Our target was a DUF465 domain-containing protein from unclassified Acidobacteriota, or possibly a single domain of it. Its site was a helical surface rich in charged side chains.

Target sequence: MMMKEEEIKEHLISSNPEFRRLVEEHKQHEGRLEELHSRHHMTEHDHLEEIQLKKKKLQLKDQMNAMISKFRNELTHQPS

The starting minibinder, 94 residues long: MTLVSAARELARLARRAGERRLARRFERVARRVERRLGPESNDWQALSEADREAVDDSVLDARRLLRLVRSDPELYRRAREVFRELRRLSGDDF

Co-folded model of the target and the binder:
Amino acid sequence: MMMKEEEIKEHLISSNPEFRRLVEEHKQHEGRLEELHSRHHMTEHDHLEEIQLKKKKLQLKDQMNAMISKFRNELTHQPS
Amino acid sequence: MTLVSAARELARLARRAGERRLARRFERVARRVERRLGPESNDWQALSEADREAVDDSVLDARRLLRLVRSDPELYRRAREVFRELRRLSGDDF
């Protein structure tokens, strides 16, 4: 049975505490970026923080996608 | 829908909303992705880190567009559809 990527994400969120933590951190960085982007003026510190948050967010996504790929590979090589 | 077509549709929607700066940002991302992948590919791993960052920026820009158009039901509905597609195509839908 071939699972779609969305089904794999839902499974990992329910079954893997590390994956859940990464999802939560990704959401937290998204929320912080939303807060920074809602400001009338961003200070120089805010711009530096924005750059940092964008990089952290991408790193988390890359980590999560690696876990999704690993799980997909395990499904294709797992005997019944 | 592809990364290129999603970004270009968001550019079109941003222009309809009078958001010319956002429209230019979306079009720039579309051109970057098309240059790297061609118009039809969604191969995320073929993008450079800088190109992946640019796509992630466009996800944030699309969310901003949604806030700007939330009082226009037709425009909001279409922008939300394209935003969801962009997130799925870029692996950002957690």

On the target, the lysines K54, K55, K57 and K61 clustered around the hydrophobic L58, while E30 and E34 formed an acidic patch. The binder met this surface mainly with helix 3 and its C-terminal loop, where F94 rested against target K9, V23, H26 and M64. All structures and outcomes here were computed, and experiments might tell a different story.

## Design 1: R52I and R63G

The first design put R52I and R63G into helix 3, and it ranked far lower than the start. Binder R52 had formed a salt bridge with target D62, and binder R63 with target E30 and E34. Neither replacement carried a charge, and no reliable pose emerged. Either mutation could have been responsible.

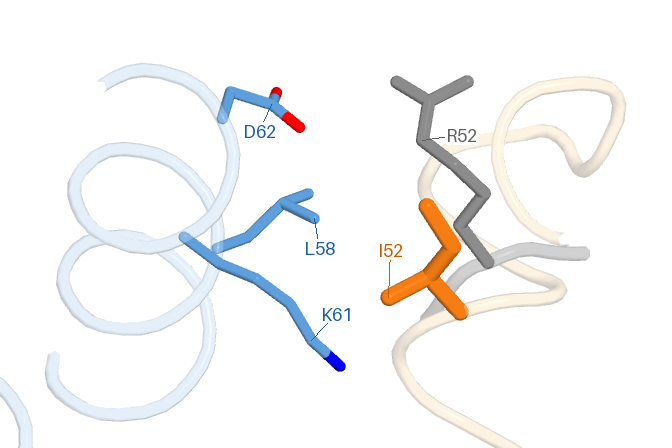
R52I beside target L58, K61 and D62, with the old side chain gray, the new one orange and target residues blue. In every panel, a dashed line is a polar contact in that particular model; only those that persist from model to model count as bonds in the text.

## Design 2: E53Y

E53Y, also in helix 3, was predicted to improve binding and was carried forward. The glutamate had paired with target K55 and touched L58, whereas tyrosine lay against both K54 and L58. That broader packing may have outweighed the lost salt bridge.

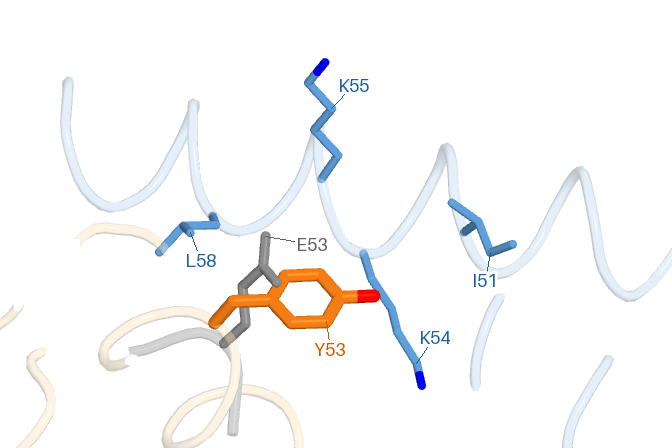
E53Y with target I51, K54, K55 and L58.

## Design 3: D56K and D92R

With D56K in helix 3 and D92R in the terminal loop, predicted binding was weaker than for the best design so far. Both aspartates had paired with target K61, and binder D92 also with target K57. Now the lysine found no stable partner, the arginine only grazed target E6, and the binder shifted, plausibly repelled by the lysine cluster.

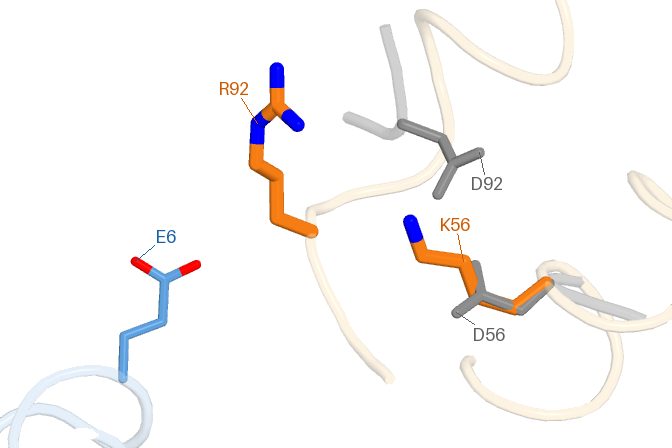
D56K and D92R with target E6, the old binder overlaid on the new pose.

## Design 4: D56Y

On its own, D56Y ranked far lower. A bulky neutral ring replaced the carboxylate that had bridged to target K61, and the binder could not be placed with confidence. Lost charge, added bulk or both may have been to blame.

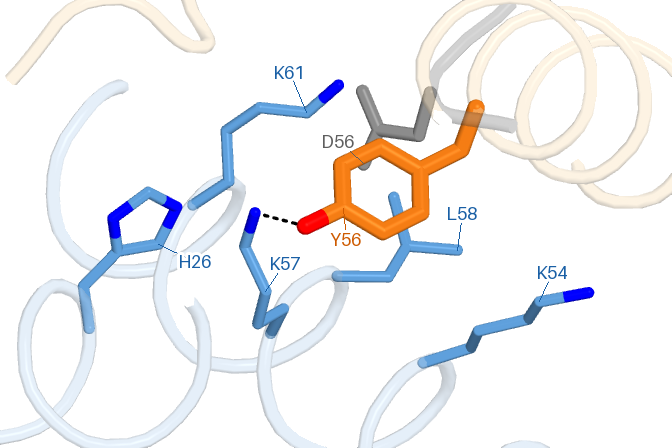
D56Y among target H26, K54, K57, L58 and K61.

## Design 5: Y53M and L60D

Together, Y53M and L60D in helix 3 were predicted to impair binding. Methionine leaned on target K55 instead of K54 and L58. Binder L60 had nestled against target L33, H37 and K54, and aspartate traded this for a salt bridge to target K57. The new contacts apparently did not repay the lost packing.

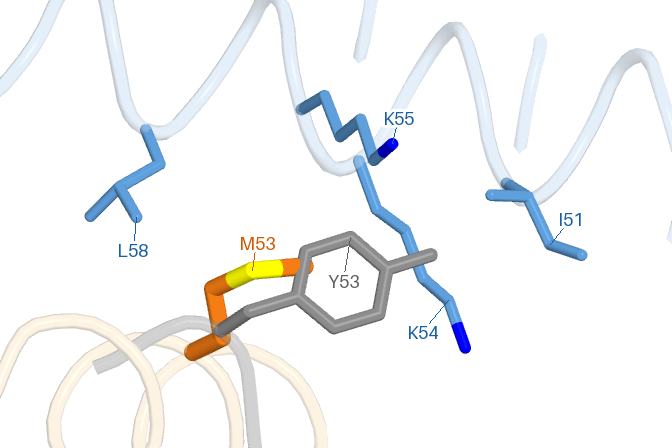
Y53M with target I51, K54, K55 and L58.

## Design 6: E49D and R64N

Next came E49D and R64N in helix 3, and the design ranked lower. Either acid at binder position 49 only brushed target L58. Binder R64, however, had hydrogen-bonded to and rested on target H37, so the shorter asparagine's loss of that contact seemed the likelier cause.

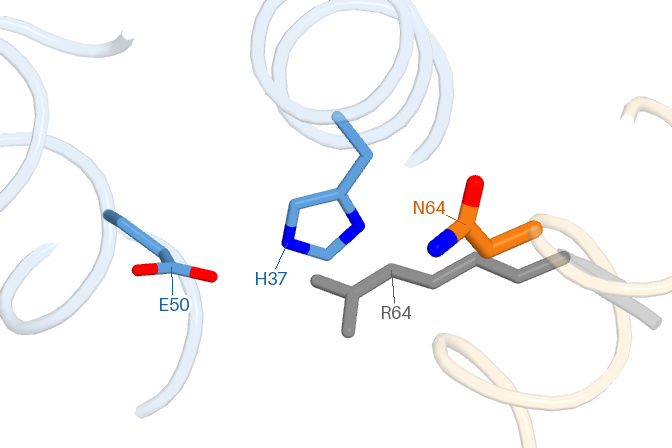
R64N with target H37 and E50.

## Design 7: Y53R and D57Q

Predicted binding was much weaker with Y53R and D57Q. The arginine still touched target L58 but brought a positive charge near K55, while the glutamine reduced a salt bridge with target K54 to a hydrogen bond. Both made helix 3 more positive, probably a poor match for those lysines.

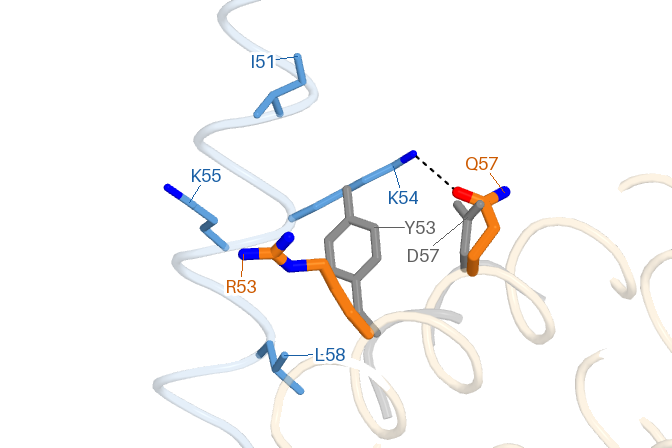
Y53R and D57Q with target I51, K54, K55 and L58.

## Design 8: L60K and R67Q

The helix 3 pair L60K and R67Q ranked far lower, with no dependable pose. Binder R67 had only skimmed target H37, so suspicion fell on position 60, where a charge replaced hydrophobic contact with target L33, H37 and K54.

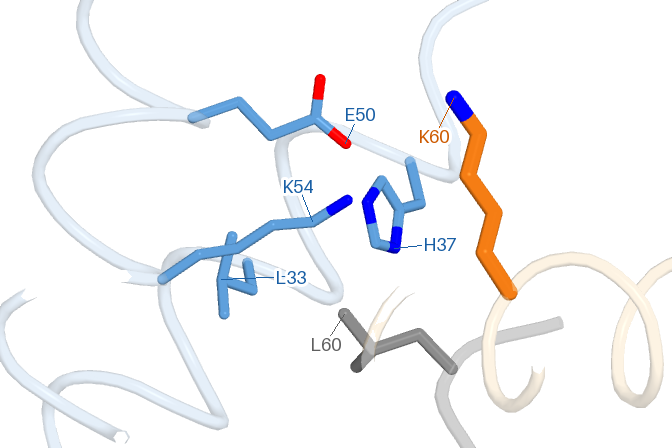
L60K with target L33, H37, E50 and K54.

## Design 9: E49F and D56G

Combining E49F with D56G weakened predicted binding. Phenylalanine gained packing against target L58, but glycine gave up the salt bridge to target K61, and binder F94 lost touch with target H26. Glycine's flexibility may also have loosened helix 3.

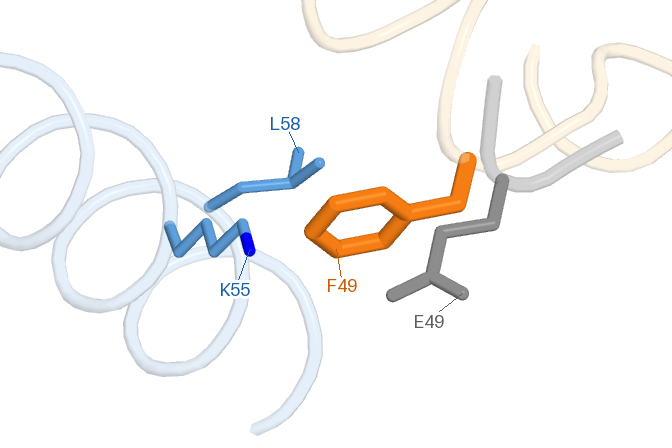
E49F with target K55 and L58.

## Design 10: R67M and D92N

R67M with D92N was predicted to impair binding severely. Methionine lost only a glancing contact with target H37. Binder D92 had held a hydrogen bond to target H26 and salt bridges to K57 and K61, all of which faded with asparagine. Since the two side chains are similar in size, charge was the likely issue.

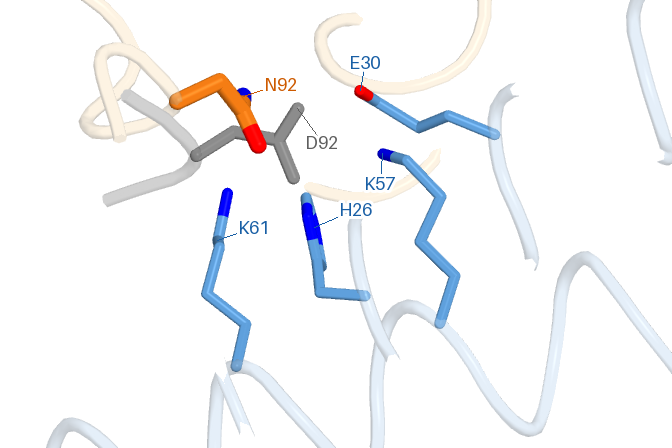
D92N with target H26, E30, K57 and K61.

## Design 11: Y53Q and D92E

The design with Y53Q and D92E ranked higher, and both mutations were kept. Glutamine preserved the packing against target K54 and L58. Glutamate retained the bonds to target H26, K57 and K61 and added packing along K61, perhaps through its extra methylene. Neither mutation was tested alone, so the credit could not be divided.

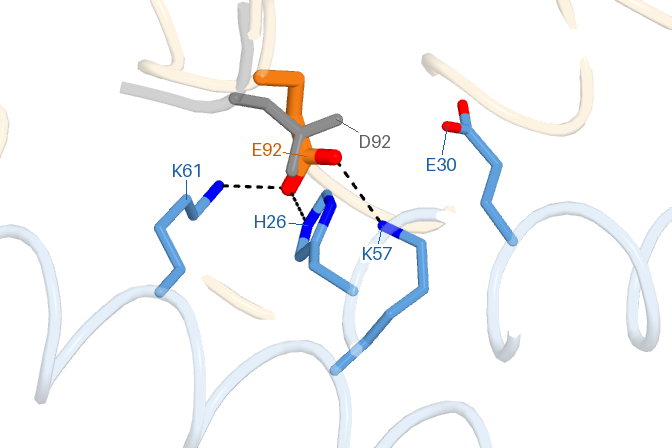
D92E with target H26, E30, K57 and K61.

## Design 12: L10M and R63K

L10M and R63K left predicted binding essentially unchanged and were not adopted. Binder position 10, in helix 1, made no lasting target contact either way. Lysine at 63 kept both salt bridges to target E30 and E34, suggesting that either positive side chain could serve.

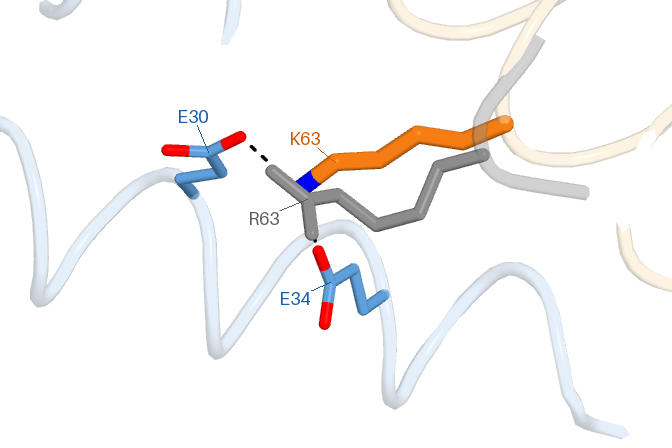
R63K with target E30 and E34.

## Design 13: Q53H

The single mutation Q53H ranked lower. Histidine stayed against target L58 but no longer against K54, again hinting that it helped to cover both. Farther away, binder R64 lost its hydrogen bond to target H37, and binder D93 its salt bridge to target K9.

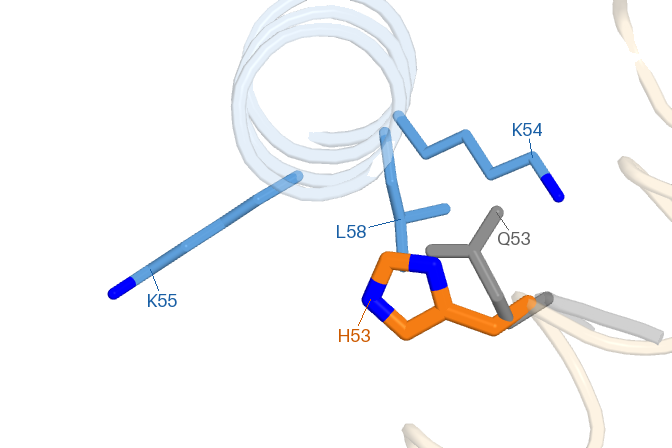
Q53H with target K54, K55 and L58.

## Design 14: Q53R and G91A

Predicted binding fell sharply with Q53R and G91A, and no convincing pose remained. The glutamine had lain against target K54 and L58, while the loop glycine had hardly touched target K9 and K61. Arginine may have been repelled by the lysines, though alanine could also have strained the loop.

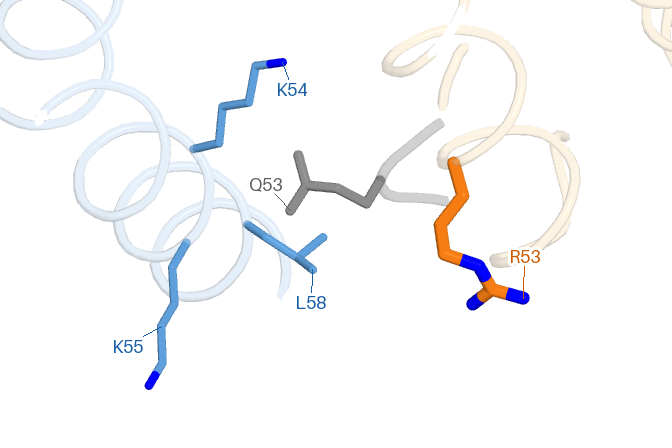
Q53R with target K54, K55 and L58.

## Design 15: W44F and V69A

W44F in a loop and V69A in helix 3 were predicted to improve binding, and this became the best design so far. Phenylalanine rested on target K61 as tryptophan had, and binder position 69 stayed out of steady contact. Binder Q45 gained packing against target N65, while binder R64 lost its hydrogen bond to target H37. These contacts did not clearly explain the gain.

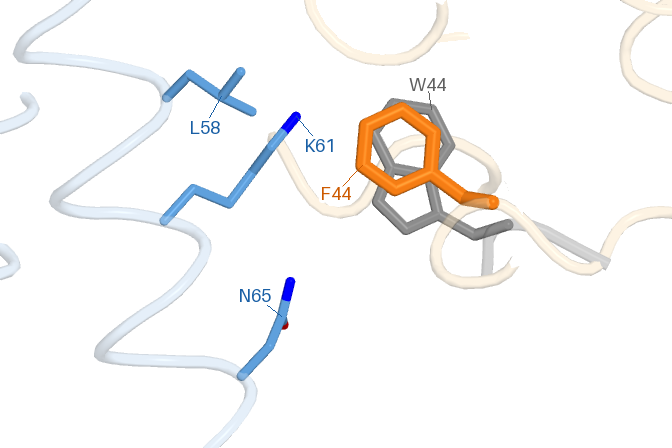
W44F with target L58, K61 and N65.

## Design 16: F44S and R67A

With F44S and R67A, the design ranked about level and was set aside. Serine lost the contact with target K61, and binder R52 came off target L58. Alanine no longer reached target H37, but binder R64 settled against it, perhaps compensating.

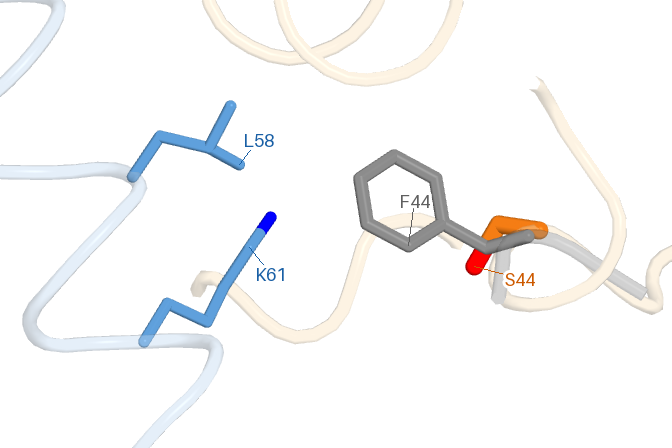
F44S with target L58 and K61.

## Design 17: D43N

D43N made no appreciable difference to predicted binding and was not kept. Neither side chain at this binder loop position held on to the target, which probably explained why the charge mattered little.

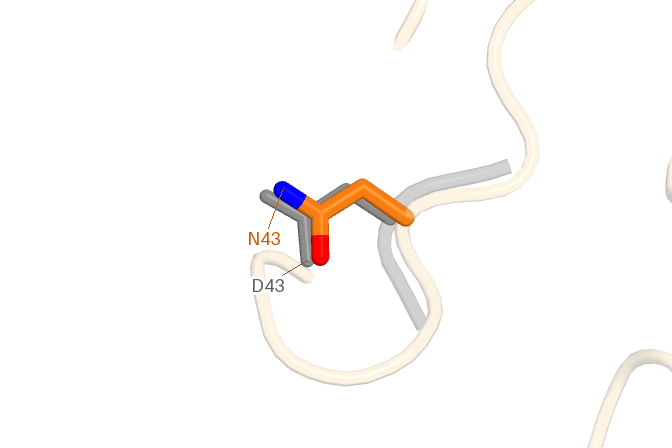
D43N, with no target residue near enough to draw.

## Design 18: D57E and E92K

D57E and E92K together ranked far lower, leaving no trustworthy pose. Binder D57 had been resting against target K54, and its replacement kept the charge. E92K reversed the charge facing target K57 and K61, making it the more probable cause.

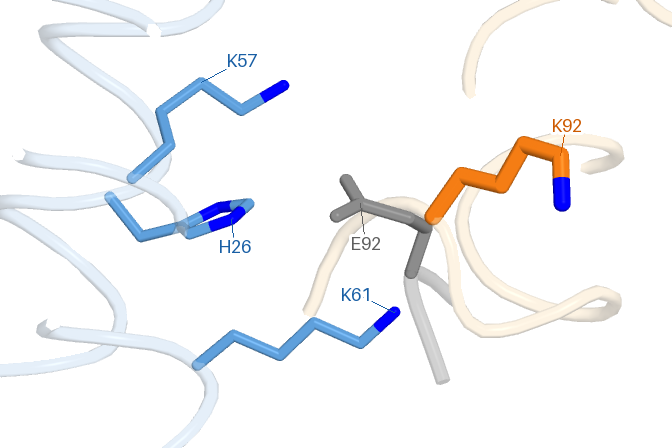
E92K with target H26, K57 and K61.

## The final design

The best overall was design 15, which ranked far higher than the start and had a confidently predicted interface. It carried W44F, E53Q (by way of tyrosine), V69A and D92E.

Final sequence: MTLVSAARELARLARRAGERRLARRFERVARRVERRLGPESNDFQALSEADRQAVDDSVLDARRLLRLARSDPELYRRAREVFRELRRLSGEDF

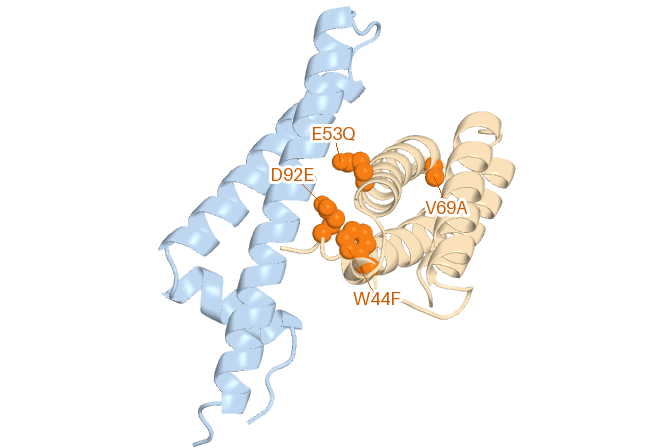
The final complex, with the target pale blue, the binder pale orange and side chains that differ from the start as orange spheres.

So what did this target want from a binder? The predictions favored acids facing its lysines: aspartate at binder position 56 for target K61, and glutamate or aspartate at 92 for target H26, K57 and K61. They favored glutamine or tyrosine at 53, covering target K54 and L58, and leucine at 60, against target H37 and K54. The target's acids were best met by arginine at binder position 52 and arginine or lysine at 63. Binder D57 and F94 stayed in the interface, though F94 was never varied, and a ring at 44 appeared dispensable.

The predictions disfavored removing the negative charge at binder positions 56, 57 or 92, placing arginine or histidine at 53, putting either charge at 60, and stripping both arginines from 52 and 63. Much of this was inferred from paired mutations, so the firmest lessons concerned positions 53 and 56, which were also changed alone.